Changing a minibinder against a Bacteroidota VOC family protein

The target is a VOC family protein from Bacteroidota, possibly a single domain of it: MLFNFKVEFHQPFPDPYFKFNEAVSFVINCKDQDEVDYYWEALTSNGGEEGPCGWCKDKYGLSWQVIPIEYYELVNSEDPAVREKAMKTTMMQTKIILSELK

The starting binder is a 70-residue miniprotein: MKLKEEDFRVEIIEEKDEDGKVRYRISIYLPDGASIENSALAGSLEQAKEYAYEVVKILLDLFNEFDEKQ

Predicted complex (target, then binder):
């Protein structure tokens, strides 16, 4: 079942005492490398931290993955050489760099 | 450009996990077409809404601050 609703805030600032449960993270699906670069830097540059394999944390401690959509096509390719290259290379990265996966 | 709360679209989809339990997947869409999804499904609709609202607030804070500094 699909629920749609409009985002509305009465008090628009993040609540410093709000806690996600311990397993929650979010994925940003980006159309290209420029979007990856933008979101990665926006999340990590001011109190955040970089992590491995497309993972990072923001200054509030929330975990993110910043993933270009083409990554999913590479790691799910029917060609095992394409899959292996994408997966091995991603393991050596922090921010995902698409040109290195191909 | 300065993002506003009205620029986000939020969808919550009720799904069943592999154990048959009801879970809620959160999708948040940005005006440039980027999409944001949670990696762990929320256990109730109300929890999913709370997560979505807090994430949007965090994104507004982080991205607007970052854009001001560029």
């Amino acid at each position: 079942m699909l629920f749609n609703f409009k985002v509305e805030f009465h008090q628009p600032f993040p609540d410093p005492y709000f806690k996600f449960n311990e397993a929650v993270s979010f994925v940003i699906n980006c159309k290209d490398q420029d979007e990856v670069d933008y979101y990665w830097e926006a999340l990590t540059s001011n109190g955040g931290e970089e992590g491995p394999c497309g993972w990072c944390k923001d200054k509030y401690g929330l975990s993110w993955q910043v993933i270009p959509i083409e990554y999913y096509e590479l790691v799910n390719s029917e060609d095992p050489a394409v899959r292996e290259k994408a997966m091995k290379t991603t393991m050596m990265q922090t921010k995902i760099i698409l040109s290195e996966l191909k | 450009m300065k993002l506003k709360e009205e620029d986000f679209r939020v969808e919550i989809i009720e799904e069943k996990d592999e154990d048959g339990k009801v879970r809620y997947r959160i999708s948040i869409y940005l005006p440039d077409g980027a999409s944001i999804e949670n990696s762990a499904l929320a256990g109730s609709l109300e929890q999913a809404k709370e997560y979505a609202y807090e994430v949007v607030k965090i994104l507004l804070d982080l991205f607007n601050e970052f854009d001001e500094k560029q």

All structures and binding effects described here are computed, not measured.

What does E37H do to the binder? E37 lies in the third strand, where its backbone hydrogen-bonds to that of target V27. The variant is predicted to bind about as tightly as the parent sequence, meaning the best design so far, which stays as it is. H37 makes the same bond, suggesting that the backbone matters more here than the side chain.

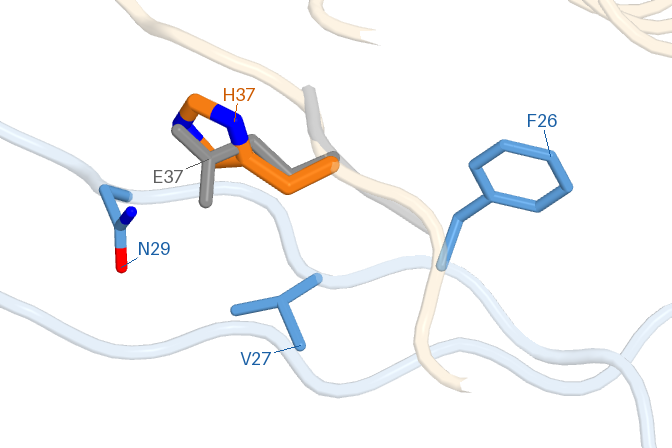
E37H beside target F26, V27 and N29, with the old side chain in gray, the new one in orange and target residues in blue. In every panel, a dashed line is a polar contact in that particular model; the text follows the consensus of the predictions, so the two can differ.

How does L45Y fare, given that L45, in the binder's helix, rests against target F3? It is predicted to bind more weakly and is set aside. Y45 only grazes F3, while binder I12 loses its backbone bond to that residue and its contact with target F5. The larger, more polar ring may unsettle the way the target's N-terminal strand lies against the binder.

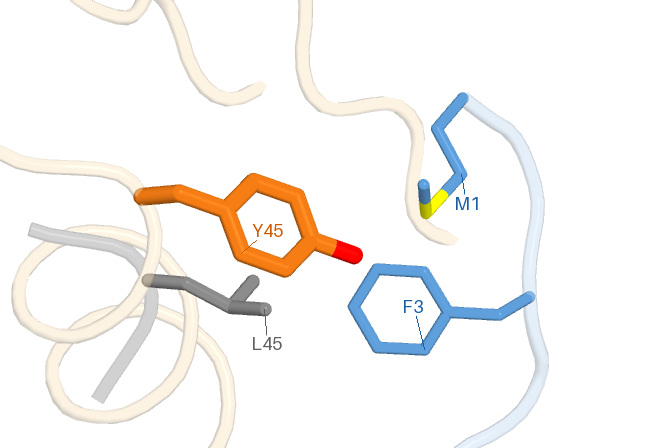
L45Y with target M1 and F3.

What follows from the charge reversal E54K? This helix glutamate hydrogen-bonds to the backbone of target D15 and lies against target F18 and F20. The change is predicted to be harmful and is dropped. K54 finds no lasting partner, and binder Y51 loses its contact with F18 too. Lysine cannot accept a hydrogen bond as glutamate does, and its positive charge may suit this site poorly.

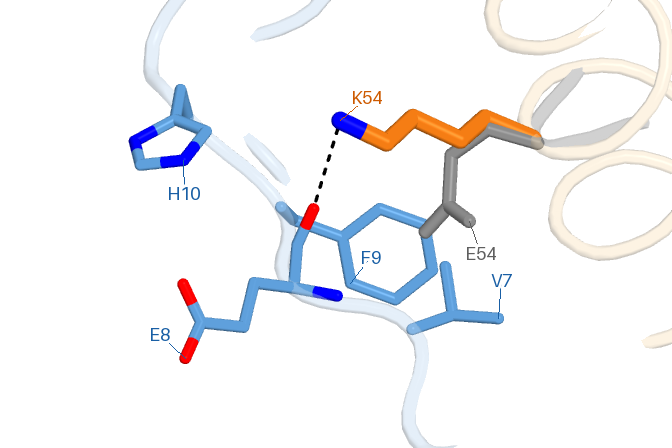
E54K with target V7, E8, F9 and H10, the old binder overlaid on the new pose.

What happens with Y51K/L60M/K69A, all in the helix? Binder Y51 touches target F18, F20 and V24 and hydrogen-bonds to N21; L60 meets target F9, and K69 brushes target N46. This variant is a far poorer predicted binder and is discarded. K51 retains only V24, neither M60 nor A69 holds a contact, and the binder's first strand loses a backbone bond to target F3. Reduced nonpolar contact may contribute, but no single change can be blamed.

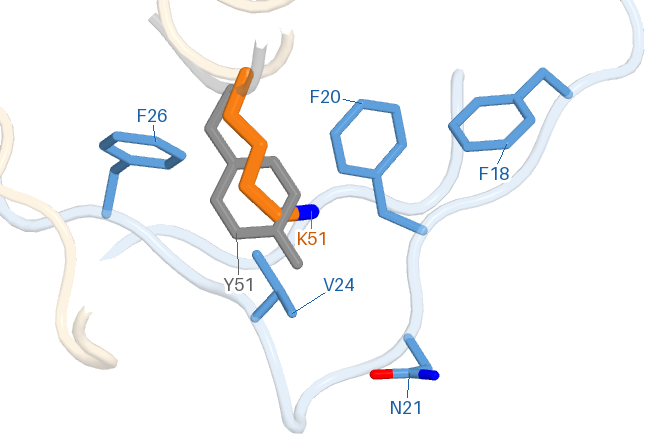
Y51K with target F18, F20, N21, V24 and F26.

Does E5M/K49V/E54L alter the fit? Binder E5, in a loop, touches target V7 and F9, K49 leans on target F5, and E54 has its contacts with target D15, F18 and F20. The variant is predicted to bind more weakly, so the parent sequence stands. M5 adds a contact with F5, but V49 hardly reaches that ring and L54 keeps only F20. The losses may outweigh the gain, though the three effects cannot be separated.

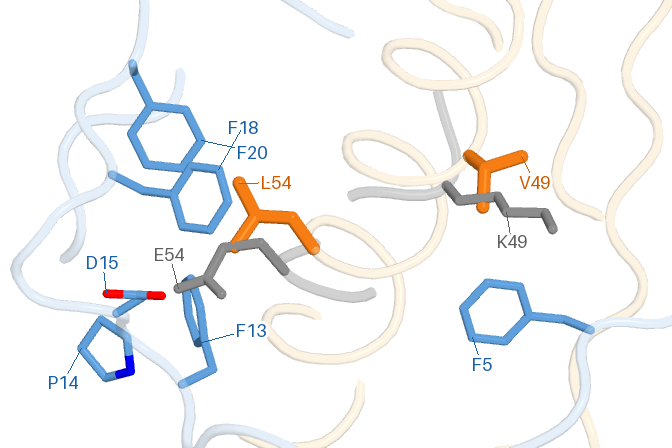
E54L and K49V with target F5, F13, P14, D15, F18 and F20.

What is the effect of I12M in the binder's first strand? I12 pairs through its backbone with target F3 and sets its side chain against target F5. The change is predicted to be harmful and is not kept. M12 touches F3 without the backbone bond, and binder E14 loses its pairing with target M1. Isoleucine's branched side chain favors strands, so a flexible methionine may hold this edge in place less well.

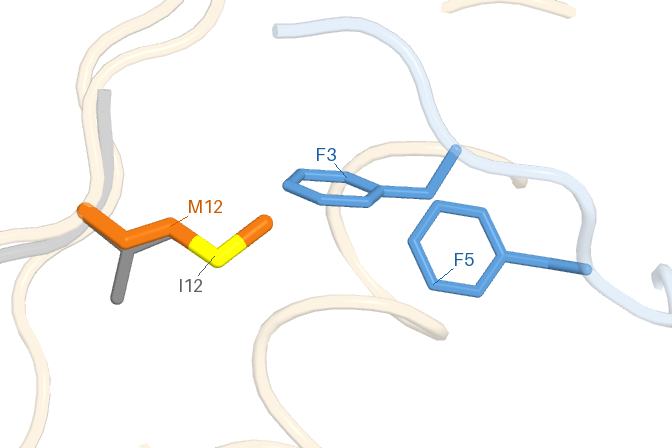
I12M with target F3 and F5, the old binder overlaid on the new pose.

What about Y51E on its own, replacing the binder tyrosine that touches target F18, F20 and V24 and bonds to N21? The variant is predicted to bind more tightly and becomes the parent sequence. E51 still lies against F20 and V24 but gives up F18 and N21. The contacts do not explain the gain. The ring appears dispensable, so its removal alone is unlikely to account for the earlier result with Y51K/L60M/K69A.

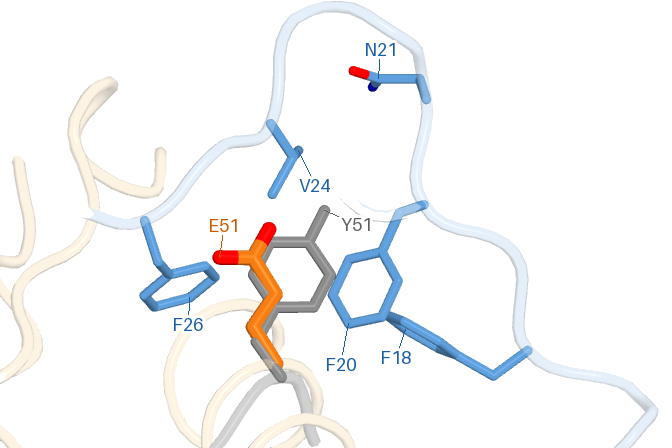
Y51E with target F18, F20, N21, V24 and F26.

How does S35T/E54L/L62V compare? Binder S35 pairs through its backbone with target N29. E54 bonds to the backbone of target D15 and touches F18 and F20, but now also sits close to D15's negative charge. L62 lies against target D58 and K59. The variant is a better predicted binder, and all three changes are carried forward.

T35 preserves the pairing, L54 rests on target P14, F18 and F20, and V62 meets target L43. Relief of charge repulsion, nonpolar contacts and threonine's preference for strands could each help. None can take the credit alone, especially as E54L also appeared in a variant predicted to bind more weakly.

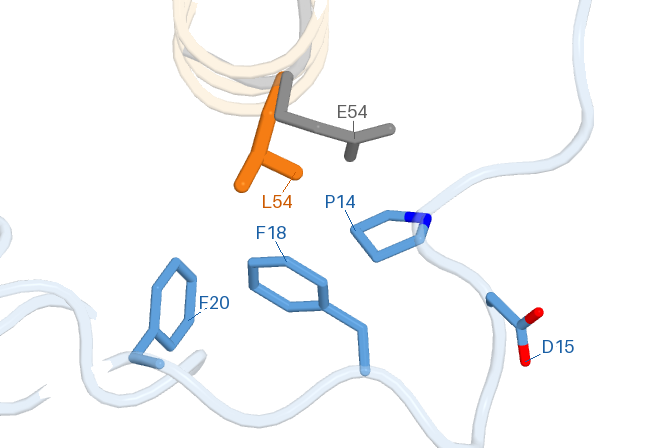
E54L with target P14, D15, F18 and F20.

What does adding a hydroxyl through F66Y do? Near the end of the binder's helix, F66 sits against target Y38, E41 and A42. The change is predicted to be harmless but brings no gain, and F66 stays. Y66 touches the same residues, so the ring common to both probably supplies what matters.

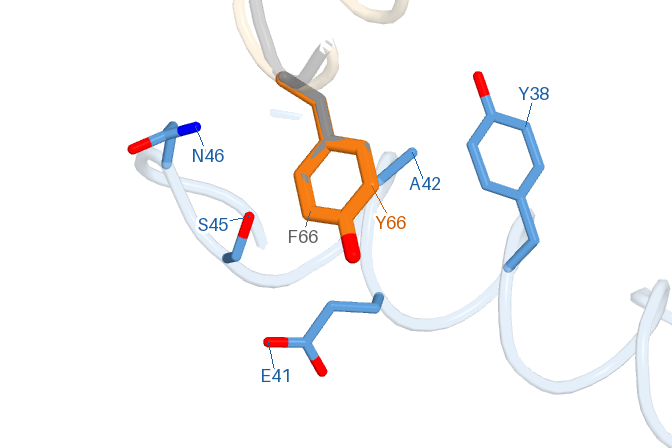
F66Y with target Y38, E41, A42, S45 and N46.

And what of removing one through S39A? Binder S39, in the loop after the third strand, hydrogen-bonds to target S25 through both backbone and side chain. Predicted binding is about the same, and the parent sequence is retained. A39 keeps the backbone bond and still touches S25, which suggests that the hydroxyl adds little.

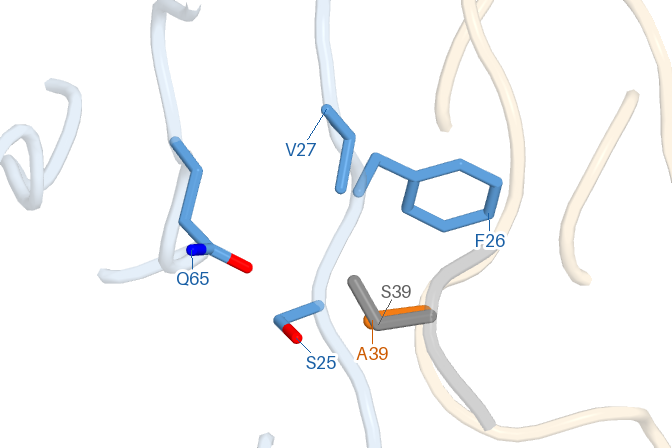
S39A with target S25, F26, V27 and Q65.

How does the helix respond to D61F? Binder D61 forms a salt bridge with target K59, hydrogen-bonds to target Y60, and lies against Y60 and F13. The variant is predicted to bind more weakly and is dropped. F61 touches only Y60. A phenyl ring offers neither a charge nor a hydrogen-bond acceptor, and its bulk apparently does not make up for them.

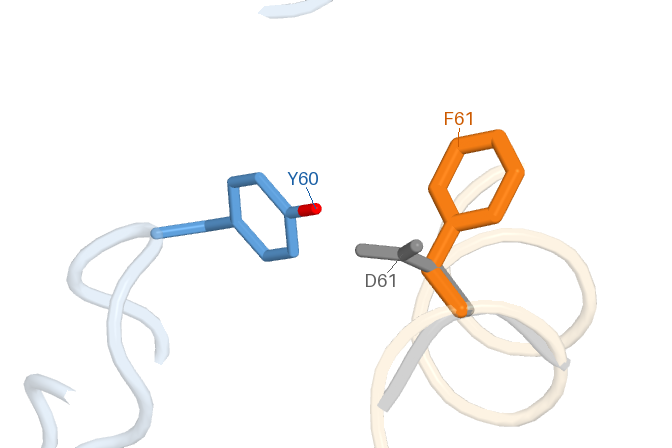
D61F with target Y60, the old binder overlaid on the new pose.

What comes of K49E, which reverses the charge of the binder lysine resting on target F5? The change is predicted to be neutral and is not adopted. E49 has no stable contact, and binder V10 and E11 lose touch with target F5 and L2. Neither the positive charge nor these particular contacts seem essential.

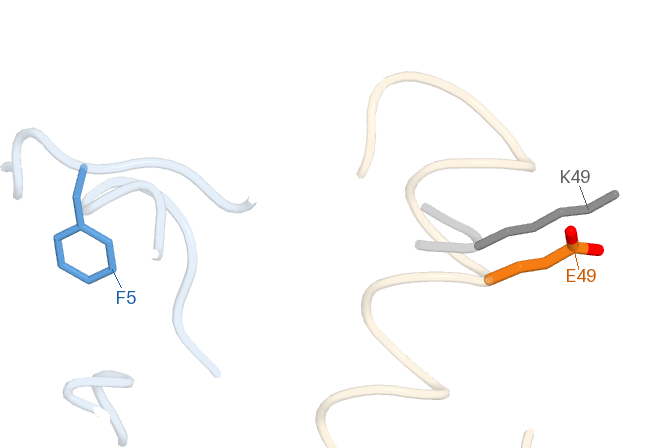
K49E with target F5.

Does L30M make a difference? L30, in the binder's second strand, lies against target Y39. The change is predicted to be helpful and joins the parent sequence. M30 keeps that contact, and binder D32 now presses on Y39 as well. At neighboring target Y38, binder M1 gains a backbone hydrogen bond and F63 a contact, while D67 lets go. The unbranched methionine may allow the binder to settle more closely around both tyrosines.

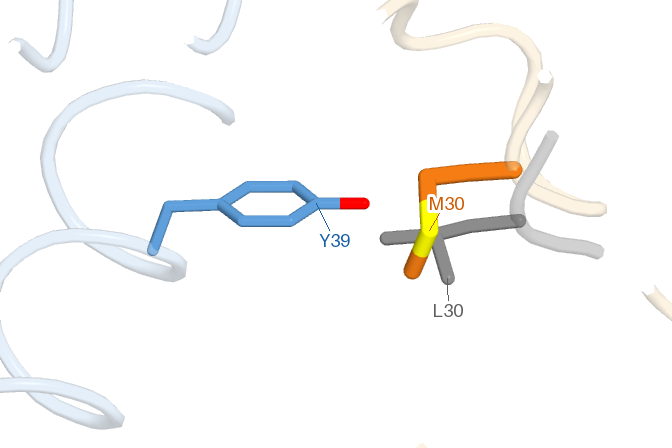
L30M with target Y39.

What does E50D/V62K/E65P do along the helix? Binder E50 has no stable target contact, V62 touches target L43, and E65 lies against target N46 and forms a salt bridge with K59. The variant is predicted to bind much more weakly and is discarded. K62 still reaches L43 and bonds to the backbone of target A42 and S45, but D50 and P65 hold no contacts, and binder F66 slips off target Y38 and E41. Proline removes the salt bridge and may distort the helix end, although its effect is not isolated.

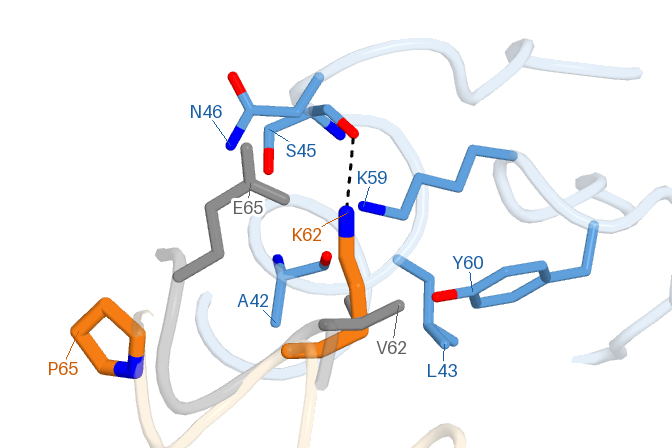
V62K and E65P with target A42, L43, S45, N46, K59 and Y60.

How does E37Q/V55L/F63M turn out? Binder E37 pairs with target V27, V55 sits against target F26 and W64, and F63 spans target Y38, Y39, A42 and L43. This is a poorer predicted binder, so the parent sequence remains. Q37 and L55 keep the same partners, but M63 misses L43, and binder I26 and I36 lose target F26. Given the earlier tolerance of E37H, an altered fit at 55 or 63 is the likelier cause.

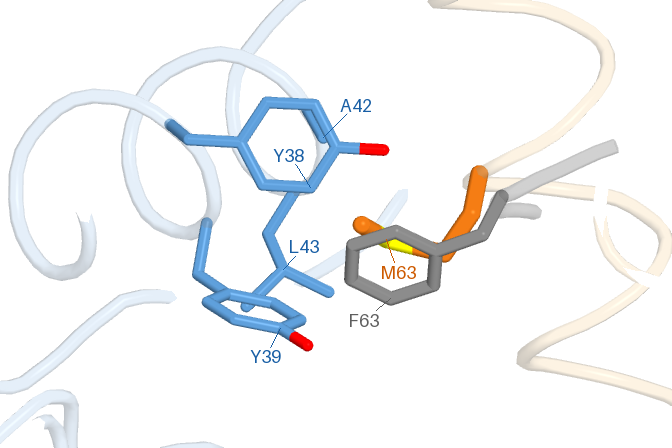
F63M with target Y38, Y39, A42 and L43.

What if S39G strips the side chain from the binder serine that touches and bonds to target S25? The change is predicted to be harmless, with no advantage, and S39 stays. G39 retains only the backbone bond. Together with S39A, this suggests that the position contributes mainly through its backbone.

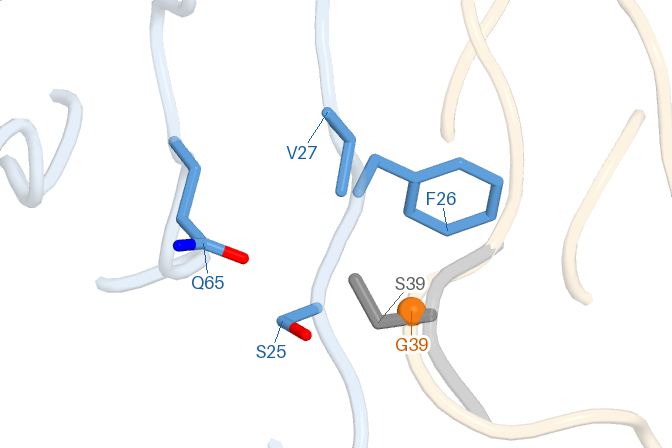
S39G with target S25, F26, V27 and Q65.

What happens when K49W/A52M/V55F enlarges three helix residues? Binder K49 now touches target F3, A52 has no lasting contact, and V55 meets target F26 and W64. The variant is predicted to bind far more weakly and is set aside. W49 lies on target F5, M52 finds no partner, and F55 adds target L62 to its contacts, while binder L54 loses target F18 and binder M1 loses target Y38. The combined bulk may shift the helix or strain the binder's own packing.

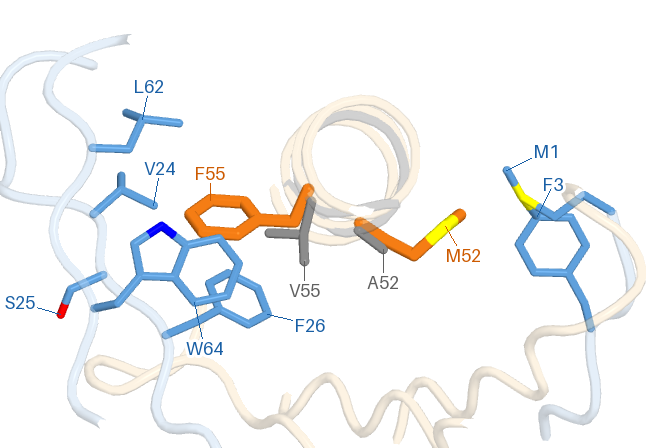
V55F and A52M with target M1, F3, V24, S25, F26, L62 and W64, the old binder overlaid on the new pose.

How does A34W/T35L/Y53V fare? In the binder's third strand, A34 touches target Y39 and T35 pairs with target N29; in the helix, Y53 lies against target F5 and F9. The variant is a much poorer predicted binder and is not kept. W34 and L35 only skim the target, the backbone bond to N29 disappears, and binder M30 loses Y39. V53 touches target V7 instead of the two rings. Crowding at the strand and lost aromatic contact are both plausible causes, and the variant cannot distinguish them.

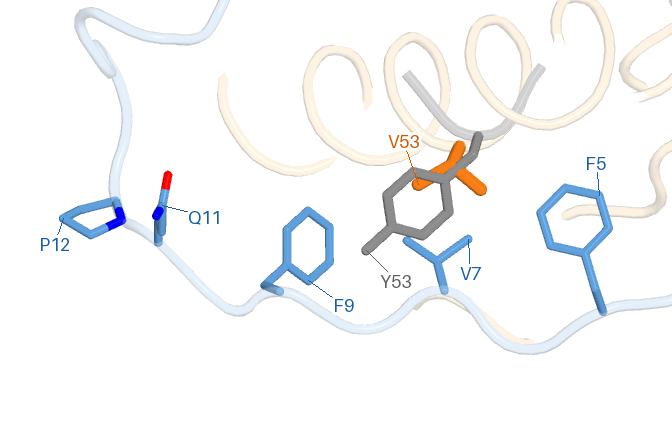
Y53V with target F5, V7, F9, Q11 and P12.

The best design overall carries L30M/S35T/Y51E/E54L/L62V. It is predicted to bind far more tightly than the starting binder, and its interface is modelled with confidence.

Its sequence is: MKLKEEDFRVEIIEEKDEDGKVRYRISIYMPDGATIENSALAGSLEQAKEEAYLVVKILLDVFNEFDEKQ

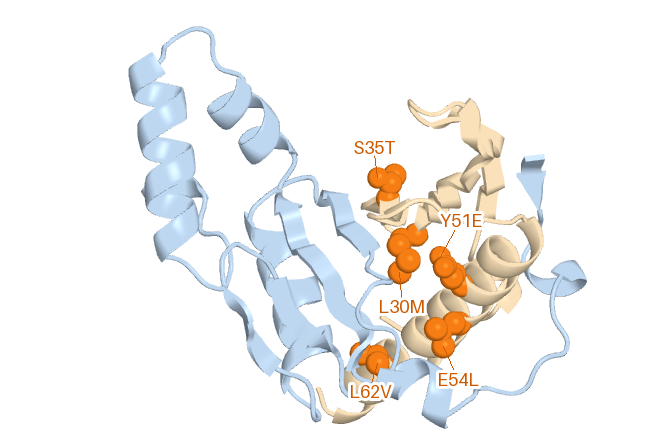
The final complex, with the target in pale blue, the binder in pale orange and side chains that differ from the start as orange spheres.

For this target, the predictions favor a strand that pairs with target S25, V27 and N29 through binder positions 39, 37 and 35. Side chains are fairly forgiving at 37 and 39. Beside this strand, nonpolar binder I26, I36, V55 and L59 cover the patch around target F26 and W64. At the target's helix, the favored arrangement is M30 and a small A34 against Y39, F63 and V62 reaching L43, and phenylalanine or tyrosine at 66 against Y38 and A42.

The predictions also favor acidic binder residues at 61 and 65, facing target K59, and isoleucine at 12, beside target F3. Glutamate is preferred to tyrosine at 51, for reasons the contacts leave open. The best design has Y53 against target F5 and F9 and leucine at 54 against target F18, though neither is tested in isolation.

The single changes to avoid on these predictions are methionine at binder position 12, tyrosine at 45, lysine at 54 and phenylalanine at 61. Proline at 65 and extra bulk at 34, 35, 52 or 55 also call for caution, although that evidence comes only from combined changes.